# A nanobody against a DUF4830 protein, swap by swap

Our target was a DUF4830 domain-containing protein from Bacillales.

Target sequence: MRSKGIYFISLILLLVACSAQENEQHNKYLSEYGWHAKKLLAKETFVLKMPEELLVNYEANALFFFREYEGEEVTQFLYLLKERDTERERLKAVIYECNGEIIGGHGILPNWIPGIFRLEDKERLQEDKKI

Starting nanobody, numbered sequentially along the chain: QVQLVESGGGLVQAGGSLRLACIASGRTSIINTMAWFRQAPGKEREFVAAINRNDGSTYYGESVKGRFTISRDNAKNTVYLQMNRLKPEDTAVYFCAASLVQYSGELTEEMVDFWGQGTQVTVSS

Predicted complex (target, then binder):
């Protein structure tokens, strides 16, 4: 007695397991730099095509991976972080994947110039009283 | 910091048109998405339209699709909302919004990094 309901339940469990593994990978990546995800806000897949001005601004902040992946299909993950800025607003982080592998990421701190930061910079941001 | 300043709001008769502008200033080179939201009295703020800098793609809320057009002038760091065939239900405070990342659909408030102060649009019957 094999029903479509049993097959459907097995497929759902597979999808949940893949999502849990993806979340674990992202949590591990963020925690390496001292960040903790609270909530996934958005997941977007697109062909990476950045105007030169935008790309230069990322590179001025030591975020160099975008140029290597120009023209590739990437998946962007936007996370709300548990950590807060000095105005008690939660920070955000972005993780990029290509072919299922993390290719890089950065933080968002919109009240601080330039508004983006390297994930590696948590201690510096604390010392500079940005967070 | 990025600062967003809206203009072009006002009183208009139903069936009429208005063009809103949002001028971005400060470190605007980090902005990827510009958007419009609106809030009618006693209601939640709702998404109106968005335009991505990365690929120029645009997205619209269902209630305004076909009547409103979002566009941008990168040289002036300005985004426009052309609102045609206005209805009394379009009466709201319209907010400019900006985000550092690209989106492929409607935005929620949590996705917004910078807000403008808002401009009032009133559509009389």
């Amino acid at each position: 007695m094999r029903s479509k309901g049993i097959y459907f339940i097995s497929l759902i469990l597979l999808l949940v397991a893949c999502s849990a593994q993806e979340n674990e990978q992202h949590n591990k990546y963020l925690s390496e730099y001292g960040w903790h995800a609270k909530k996934l806000l958005a997941k977007e897949t697109f062909v990476l095509k950045m105007p030169e001005e935008l790309l230069v601004n990322y590179e001025a902040n030591a975020l160099f991976f975008f140029r290597e992946y120009e023209g590739e299909e990437v998946t962007q993950f936007l996370y709300l972080l548990k950590e807060r800025d000095t105005e008690r607003e939660r920070l955000k982080a972005v993780i990029y994947e290509c072919n299922g592998e993390i290719i890089g990421g950065h933080g968002i701190l919109p009240n601080w110039i330039p508004g983006i930061f390297r994930l590696e910079d948590k201690e510096r941001l604390q010392e500079d009283k940005k967070i | 910091q990025v600062q967003l300043v809206e203009s072009g709001g006002g009183l208009v008769q139903a069936g009429g048109s208005l063009r809103l502008a949002c001028i971005a200033s400060g470190r605007t080179s980090i902005i990827n998405t510009m958007a419009w939201f609106r809030q009618a009295p006693g209601k939640e703020r709702e998404f109106v339209a968005a335009i991505n800098r990365n690929d120029g793609s645009t997205y619209y809320g269902e209630s305004v699709k076909g009547r409103f057009t979002i566009s941008r002038d990168n040289a002036k760091n300005t985004v426009y909302l052309q609102m045609n065939r206005l209805k009394p239900e379009d009466t709201a405070v319209y907010f400019c919004a900006a985000s550092l990342v690209q989106y492929s659909g409607e935005l929620t408030e949590e996705m917004v990094d910078f807000w403008g102060q808002g401009t009032q649009v009133t559509v009389s019957s």

Every structure and outcome here was computed rather than measured, with each effect judged by comparing the scores of predicted interfaces.

## The CDR1 edge and the CDR3 loop

Let's begin in CDR1, with S29G. The nanobody's Ser29 made a hydrogen bond to Asn57, on a target helix. By the score, the variant was level with the starting design, which remained the current lead. Glycine bonded to the same asparagine through its backbone, so the serine hydroxyl was apparently dispensable.

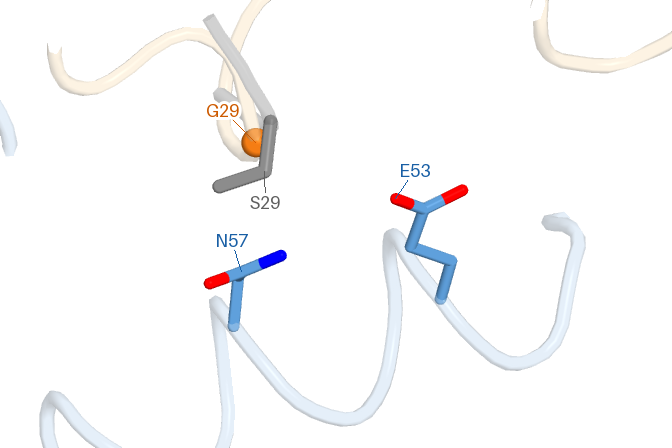
S29G beside target Glu53 and Asn57, with the old side chain in gray, the new residue in orange and target residues in blue. Each close-up shows one of several predicted models, with close polar atoms joined by dashes; the description keeps to bonds found in a majority of the models.

Over in CDR3 came Y103L. The binder's Tyr103 rested against Ala42 and Leu78 on the target's strands. Predicted binding hardly moved, and the swap was left behind. Leucine only grazed that surface, while contacts appeared elsewhere, including one between binder Val101 and target Leu78. Perhaps these made up for the ring, or perhaps the ring had contributed little.

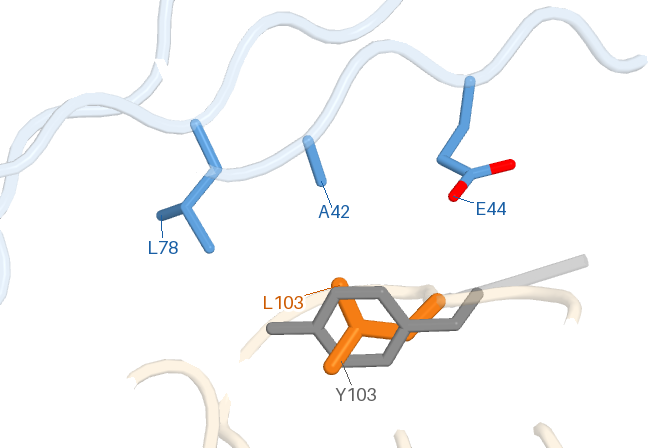
Y103L with target Ala42, Glu44 and Leu78.

Further along the loop was E110Y. The binder's Glu110 formed a salt bridge with target Lys39, leaned on Leu41 and used its backbone to hydrogen-bond to Lys92. The modelled interface deteriorated, so glutamate stayed. Tyrosine preserved the Leu41 and Lys92 contacts but had no charge to offer Lys39, and binder Asp113 also slipped off target Pro110. The missing salt bridge was the likeliest cost.

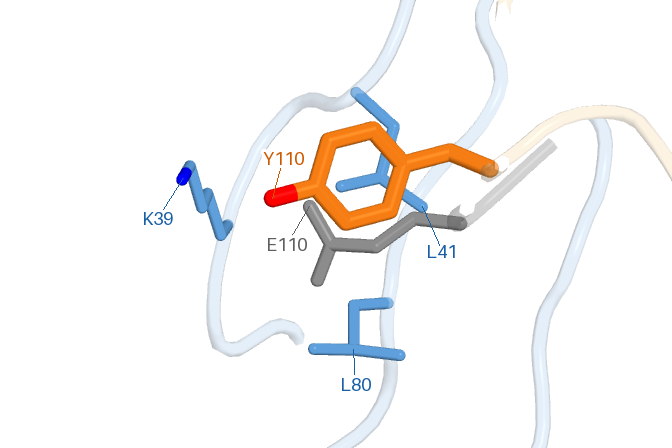
E110Y among target Lys39, Leu41 and Leu80.

The next swap, V101S, replaced a CDR3 valine that lay against Gln76 on a target strand. This variant was far inferior by the score and was dropped. The nanobody could no longer be placed reliably on the target, leaving us no new contacts to read. Serine is smaller and more polar than valine, so a reasonable inference is that this spot needed nonpolar bulk.

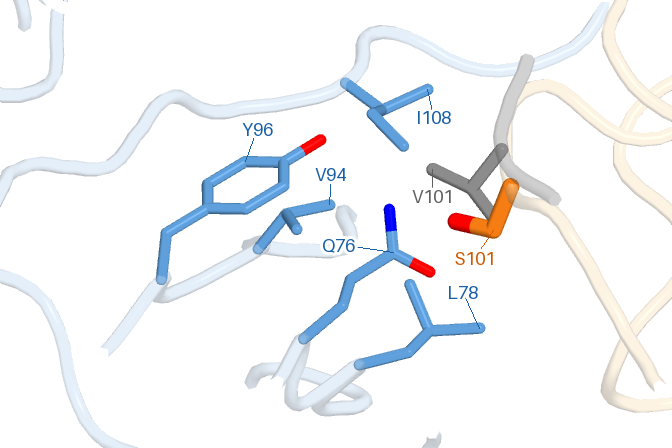
V101S with target Gln76, Leu78, Val94, Tyr96 and Ile108.

V112I added a carbon to another CDR3 valine, one that only brushed the target's Lys92. The computed effect was neutral, and the starting design remained the current lead. Isoleucine made the same glancing contact, which suggests that the extra carbon had nothing to press against.

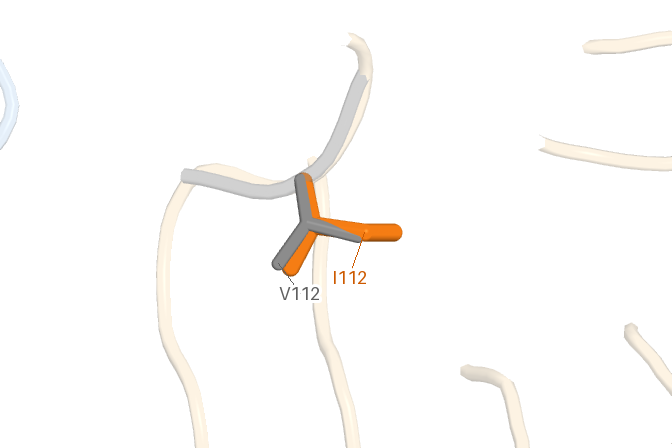
V112I, with no target residue near enough to be drawn.

Back in CDR1, S29Q put a longer polar side chain in place of the serine bonded to target Asn57. The variant was predicted to bind about as tightly as before and was not kept. Glutamine lay against Asn57 without the hydrogen bond, and binder Asn54 stopped packing against target Lys49. As with glycine, the serine's own bond seemed to matter little.

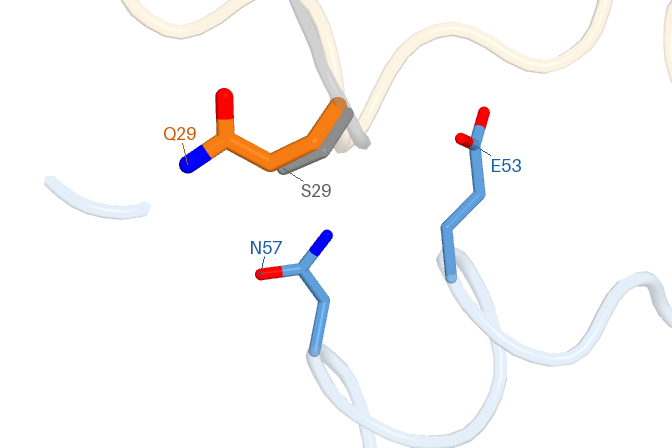
S29Q next to target Glu53 and Asn57.

## CDR3 along the target's strands

Now consider Q102F. The binder's Gln102 hydrogen-bonded to target Gln76 through its backbone, while its side chain had no steady partner. The modelled interface improved, and this variant became the current lead.

Phenylalanine kept the backbone bond and settled against the target's Phe46, Met50 and Leu54, a hydrophobic patch assembled from a strand, a loop and a helix. Covering those residues with an aromatic ring probably explained the gain. Other loops engaged too: binder Asn32 bonded to target Tyr58, and binder Asn54 reached target Phe46 and the backbone of Val47.

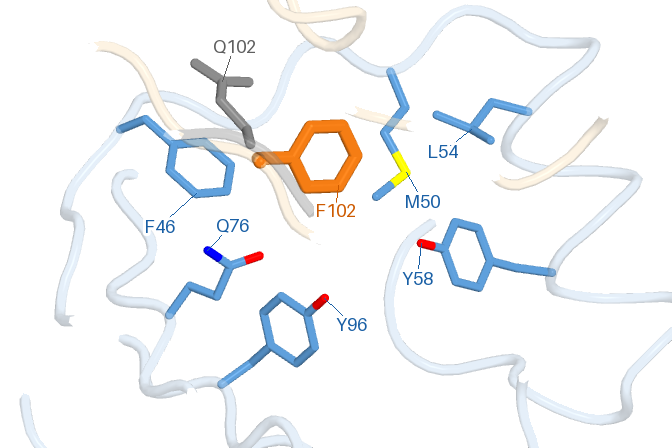
Q102F among target Phe46, Met50, Leu54, Tyr58, Gln76 and Tyr96.

On that background, D113E lengthened a CDR3 aspartate that paired with target Lys92 and touched Pro110. The score was essentially unchanged, so aspartate was retained. Glutamate held the salt bridge and lay along the lysine, but neither it nor binder Phe114 now packed against Pro110. Either acid seemed able to supply the charge.

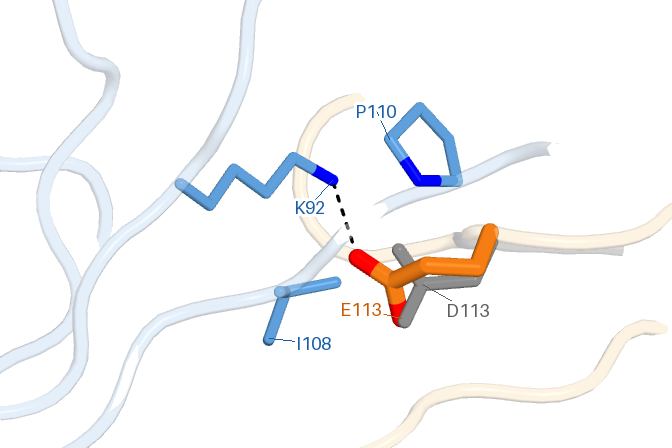
D113E with target Lys92, Ile108 and Pro110.

L100D/F102Q changed a pair of CDR3 residues. Leu100 sat on the target's Ile108 and Gly115, while Phe102 covered the hydrophobic patch and bonded to Gln76. The combination was computed to be strongly unfavorable, gave no dependable binding arrangement and was discarded.

Notice that F102Q simply restored the original residue, making this the starting design plus L100D. Because the start did have a defined interface, its loss pointed to Asp100. Pressing a charge onto a nonpolar surface would strip away its water without providing a partner.

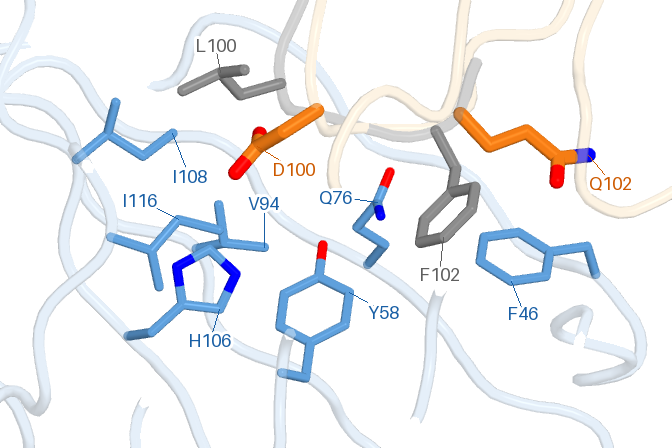
L100D/F102Q with target residues including Phe46, Gln76, Val94 and Ile108.

Then came F102E/Y103E. In the current lead, Phe102 lay on target Phe46, Met50 and Leu54, and Tyr103 on target Ala42 and Glu44. Predicted binding was much weaker, so both rings stayed. No trustworthy complex emerged. One glutamate would presumably have faced the hydrophobic patch and the other the like charge of Glu44, but we could not divide the blame between them.

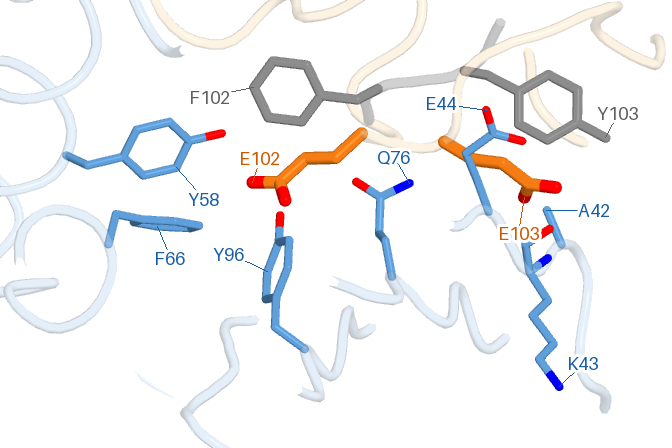
F102E/Y103E laid onto the earlier design's pose, with target residues including Ala42, Glu44, Tyr58 and Gln76.

## Around the target's helix

S29G/N32L took us back to CDR1. By this point the binder's Ser29 only skimmed target Leu54 and Asn57, and its Asn32 hydrogen-bonded to target Tyr58. The modelled interface improved greatly, and both swaps joined Q102F in the current lead.

Leu32 nestled against Leu54 and Tyr58 on the helix, and the backbone of Gly29 bonded to Asn57. Between them, binder Ile30 gained packing and a backbone hydrogen bond with Tyr58. Some contacts were given up: binder Arg27 left target Ile113, and Phe102 left target Leu54. Since S29G alone had been neutral earlier, leucine on the helix's nonpolar face was the more plausible driver. It was never tried alone, though, and glycine may have helped the loop settle.

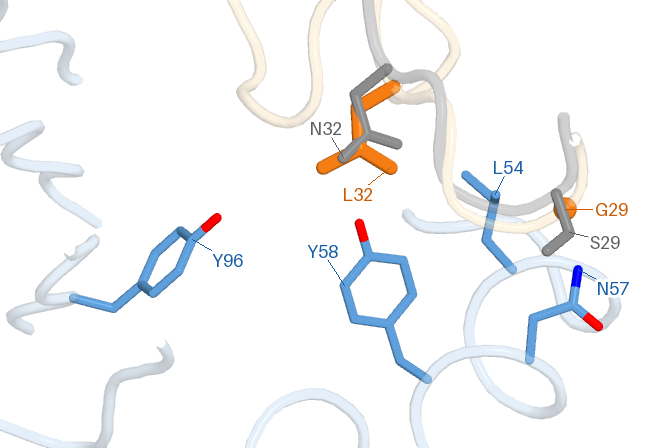
S29G/N32L with target Leu54, Asn57, Tyr58 and Tyr96.

F102P exchanged the CDR3 phenylalanine, which now touched target Phe46 and Met50 and still bonded to Gln76. By the score the result was far inferior, and it was set aside. The nanobody's position became uncertain, so the explanation rested on chemistry. Proline lacks both the aromatic ring and a backbone amide hydrogen, and it restricts the loop's shape. It may therefore have disrupted the packing and the backbone bond together.

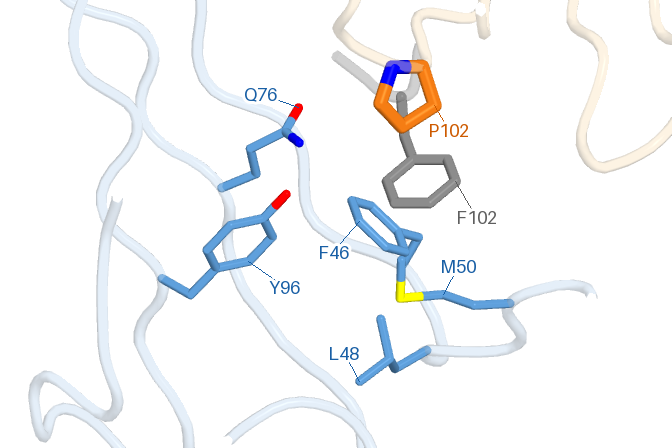
F102P with target Phe46, Leu48, Met50, Gln76 and Tyr96.

G29R/R53S spanned CDR1 and CDR2. The binder's Gly29 had its backbone bond to target Asn57, while its Arg53 formed a salt bridge with target Glu53 and leaned on Leu54. This variant was predicted to bind more weakly, and the current lead stood.

Arg29 took over the salt bridge to Glu53 and lay against Asn57, but the backbone bond was gone, and Ser53 scarcely reached target Pro51 and Leu54. Supplying the charge from another loop apparently did not make up for the lost bond and packing, although either swap could have been responsible.

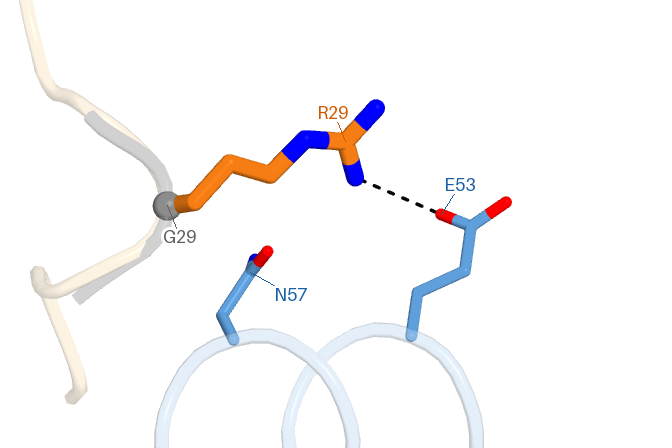
G29R beside target Glu53 and Asn57.

I30V/D55S involved the same loops. The binder's Ile30 touched target Tyr58, Gly115 and Ile116, with a backbone bond to Tyr58, and its Asp55 made only faint contact with target Lys49. The modelled interface deteriorated sharply, and neither swap was carried forward.

Val30 kept Tyr58 and Ile116 but lost Gly115. Ser55 gained packing and a backbone-to-backbone bond with Lys49. Elsewhere, hydrogen bonds vanished between binder Asn54 and target Met50, and between binder Ser104 and target Glu44. These modest shifts did not fully explain so large a drop, nor show which swap caused it.

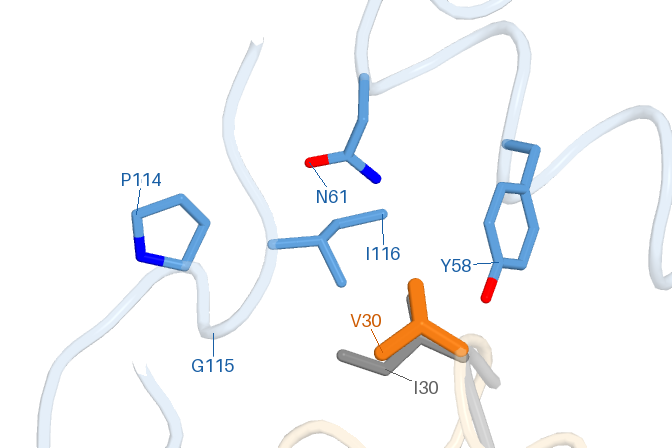
I30V among target Tyr58, Asn61, Pro114, Gly115 and Ile116.

## The base of CDR3

F114Y added a hydroxyl to a CDR3 phenylalanine that had no lasting target contact in the current lead. The swap was computed to be favorable and was adopted. Tyr114 rested on target Pro110 and hydrogen-bonded to its backbone, while binder Arg27 regained target Ile113. The hydroxyl probably tethered the ring to an available carbonyl on this target loop, something phenylalanine could not do.

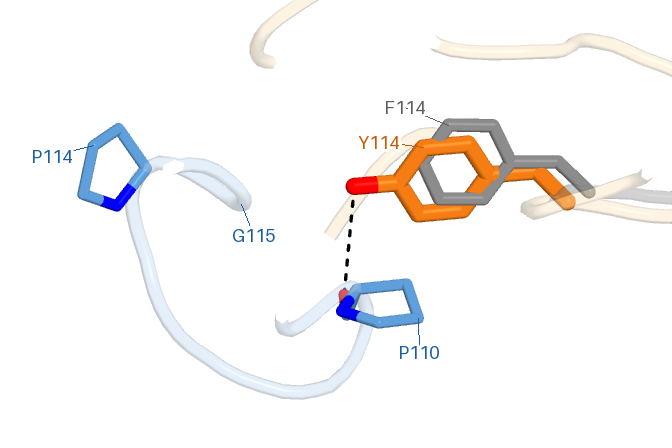
F114Y with target Pro110, Pro114 and Gly115.

Nearby, M111W replaced a binder methionine that lay over Ala42 and Leu78 on the target's strands. The variant was predicted to bind far more weakly, so methionine stayed. Tryptophan touched the same residues, but binder Val101 lost target Val94 and binder Glu110 lost target Leu41. New contacts from binder Asp55 to target Lys49 and from binder Leu100 to target Gly115 did not compensate. The large, rigid ring may have pushed its neighbors off the strands, where flexible methionine had fitted among them.

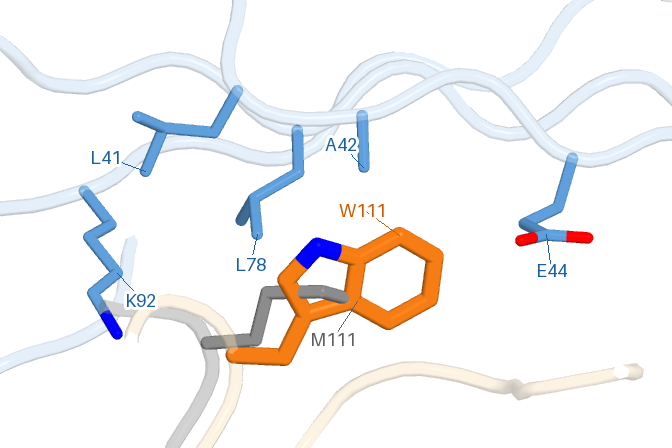
M111W with target Leu41, Ala42, Glu44, Leu78 and Lys92.

## The interface as a whole

The best design overall carried S29G/N32L/Q102F/F114Y. It was far superior to the start by the score, and its interface was predicted with confidence.

Final sequence: QVQLVESGGGLVQAGGSLRLACIASGRTGIILTMAWFRQAPGKEREFVAAINRNDGSTYYGESVKGRFTISRDNAKNTVYLQMNRLKPEDTAVYFCAASLVFYSGELTEEMVDYWGQGTQVTVSS

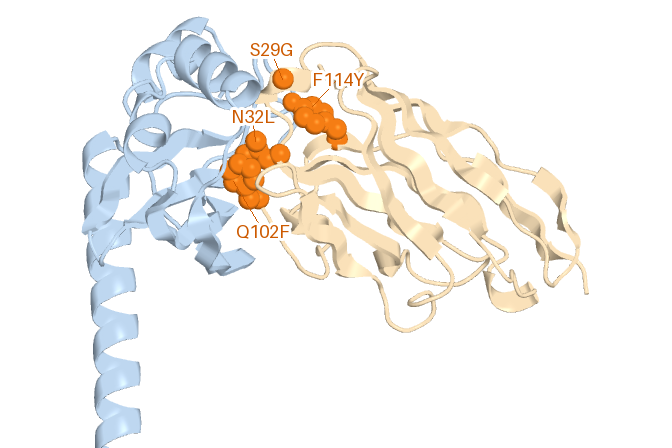
The whole final complex, with the target in pale blue, the binder in pale orange and side chains that differ from the start as orange spheres.

So what did this target want from a binder? Above all, the predictions favored well-fitted hydrophobic side chains. In CDR3, that meant Phe102 on target Phe46 and Met50, Leu100 on Ile108, Val101 on Gln76, Leu78 and Val94, and a flexible Met111 on Ala42 and Leu78. In CDR1, it meant Leu32 and Ile30 around the target's Tyr58, accompanied by Gly29.

Around that core, they favored matched polar partners: binder Glu110 for target Lys39, either acid at binder position 113 for target Lys92, and binder Tyr114 for the backbone of target Pro110. Binder Arg53 opposite target Glu53 also looked worth keeping, though it was only changed as part of a pair. Binder positions 29, 103 and 112 tolerated the single swaps tried there.

The predictions argued against serine at binder position 101, acids in the stretch from 100 to 103, proline at 102, loss of the charge at 110, tryptophan at 111, and the pairs G29R/R53S and I30V/D55S. The designs they preferred covered more of the target's nonpolar surface while leaving the salt bridges and the backbone bond to target Gln76 in place.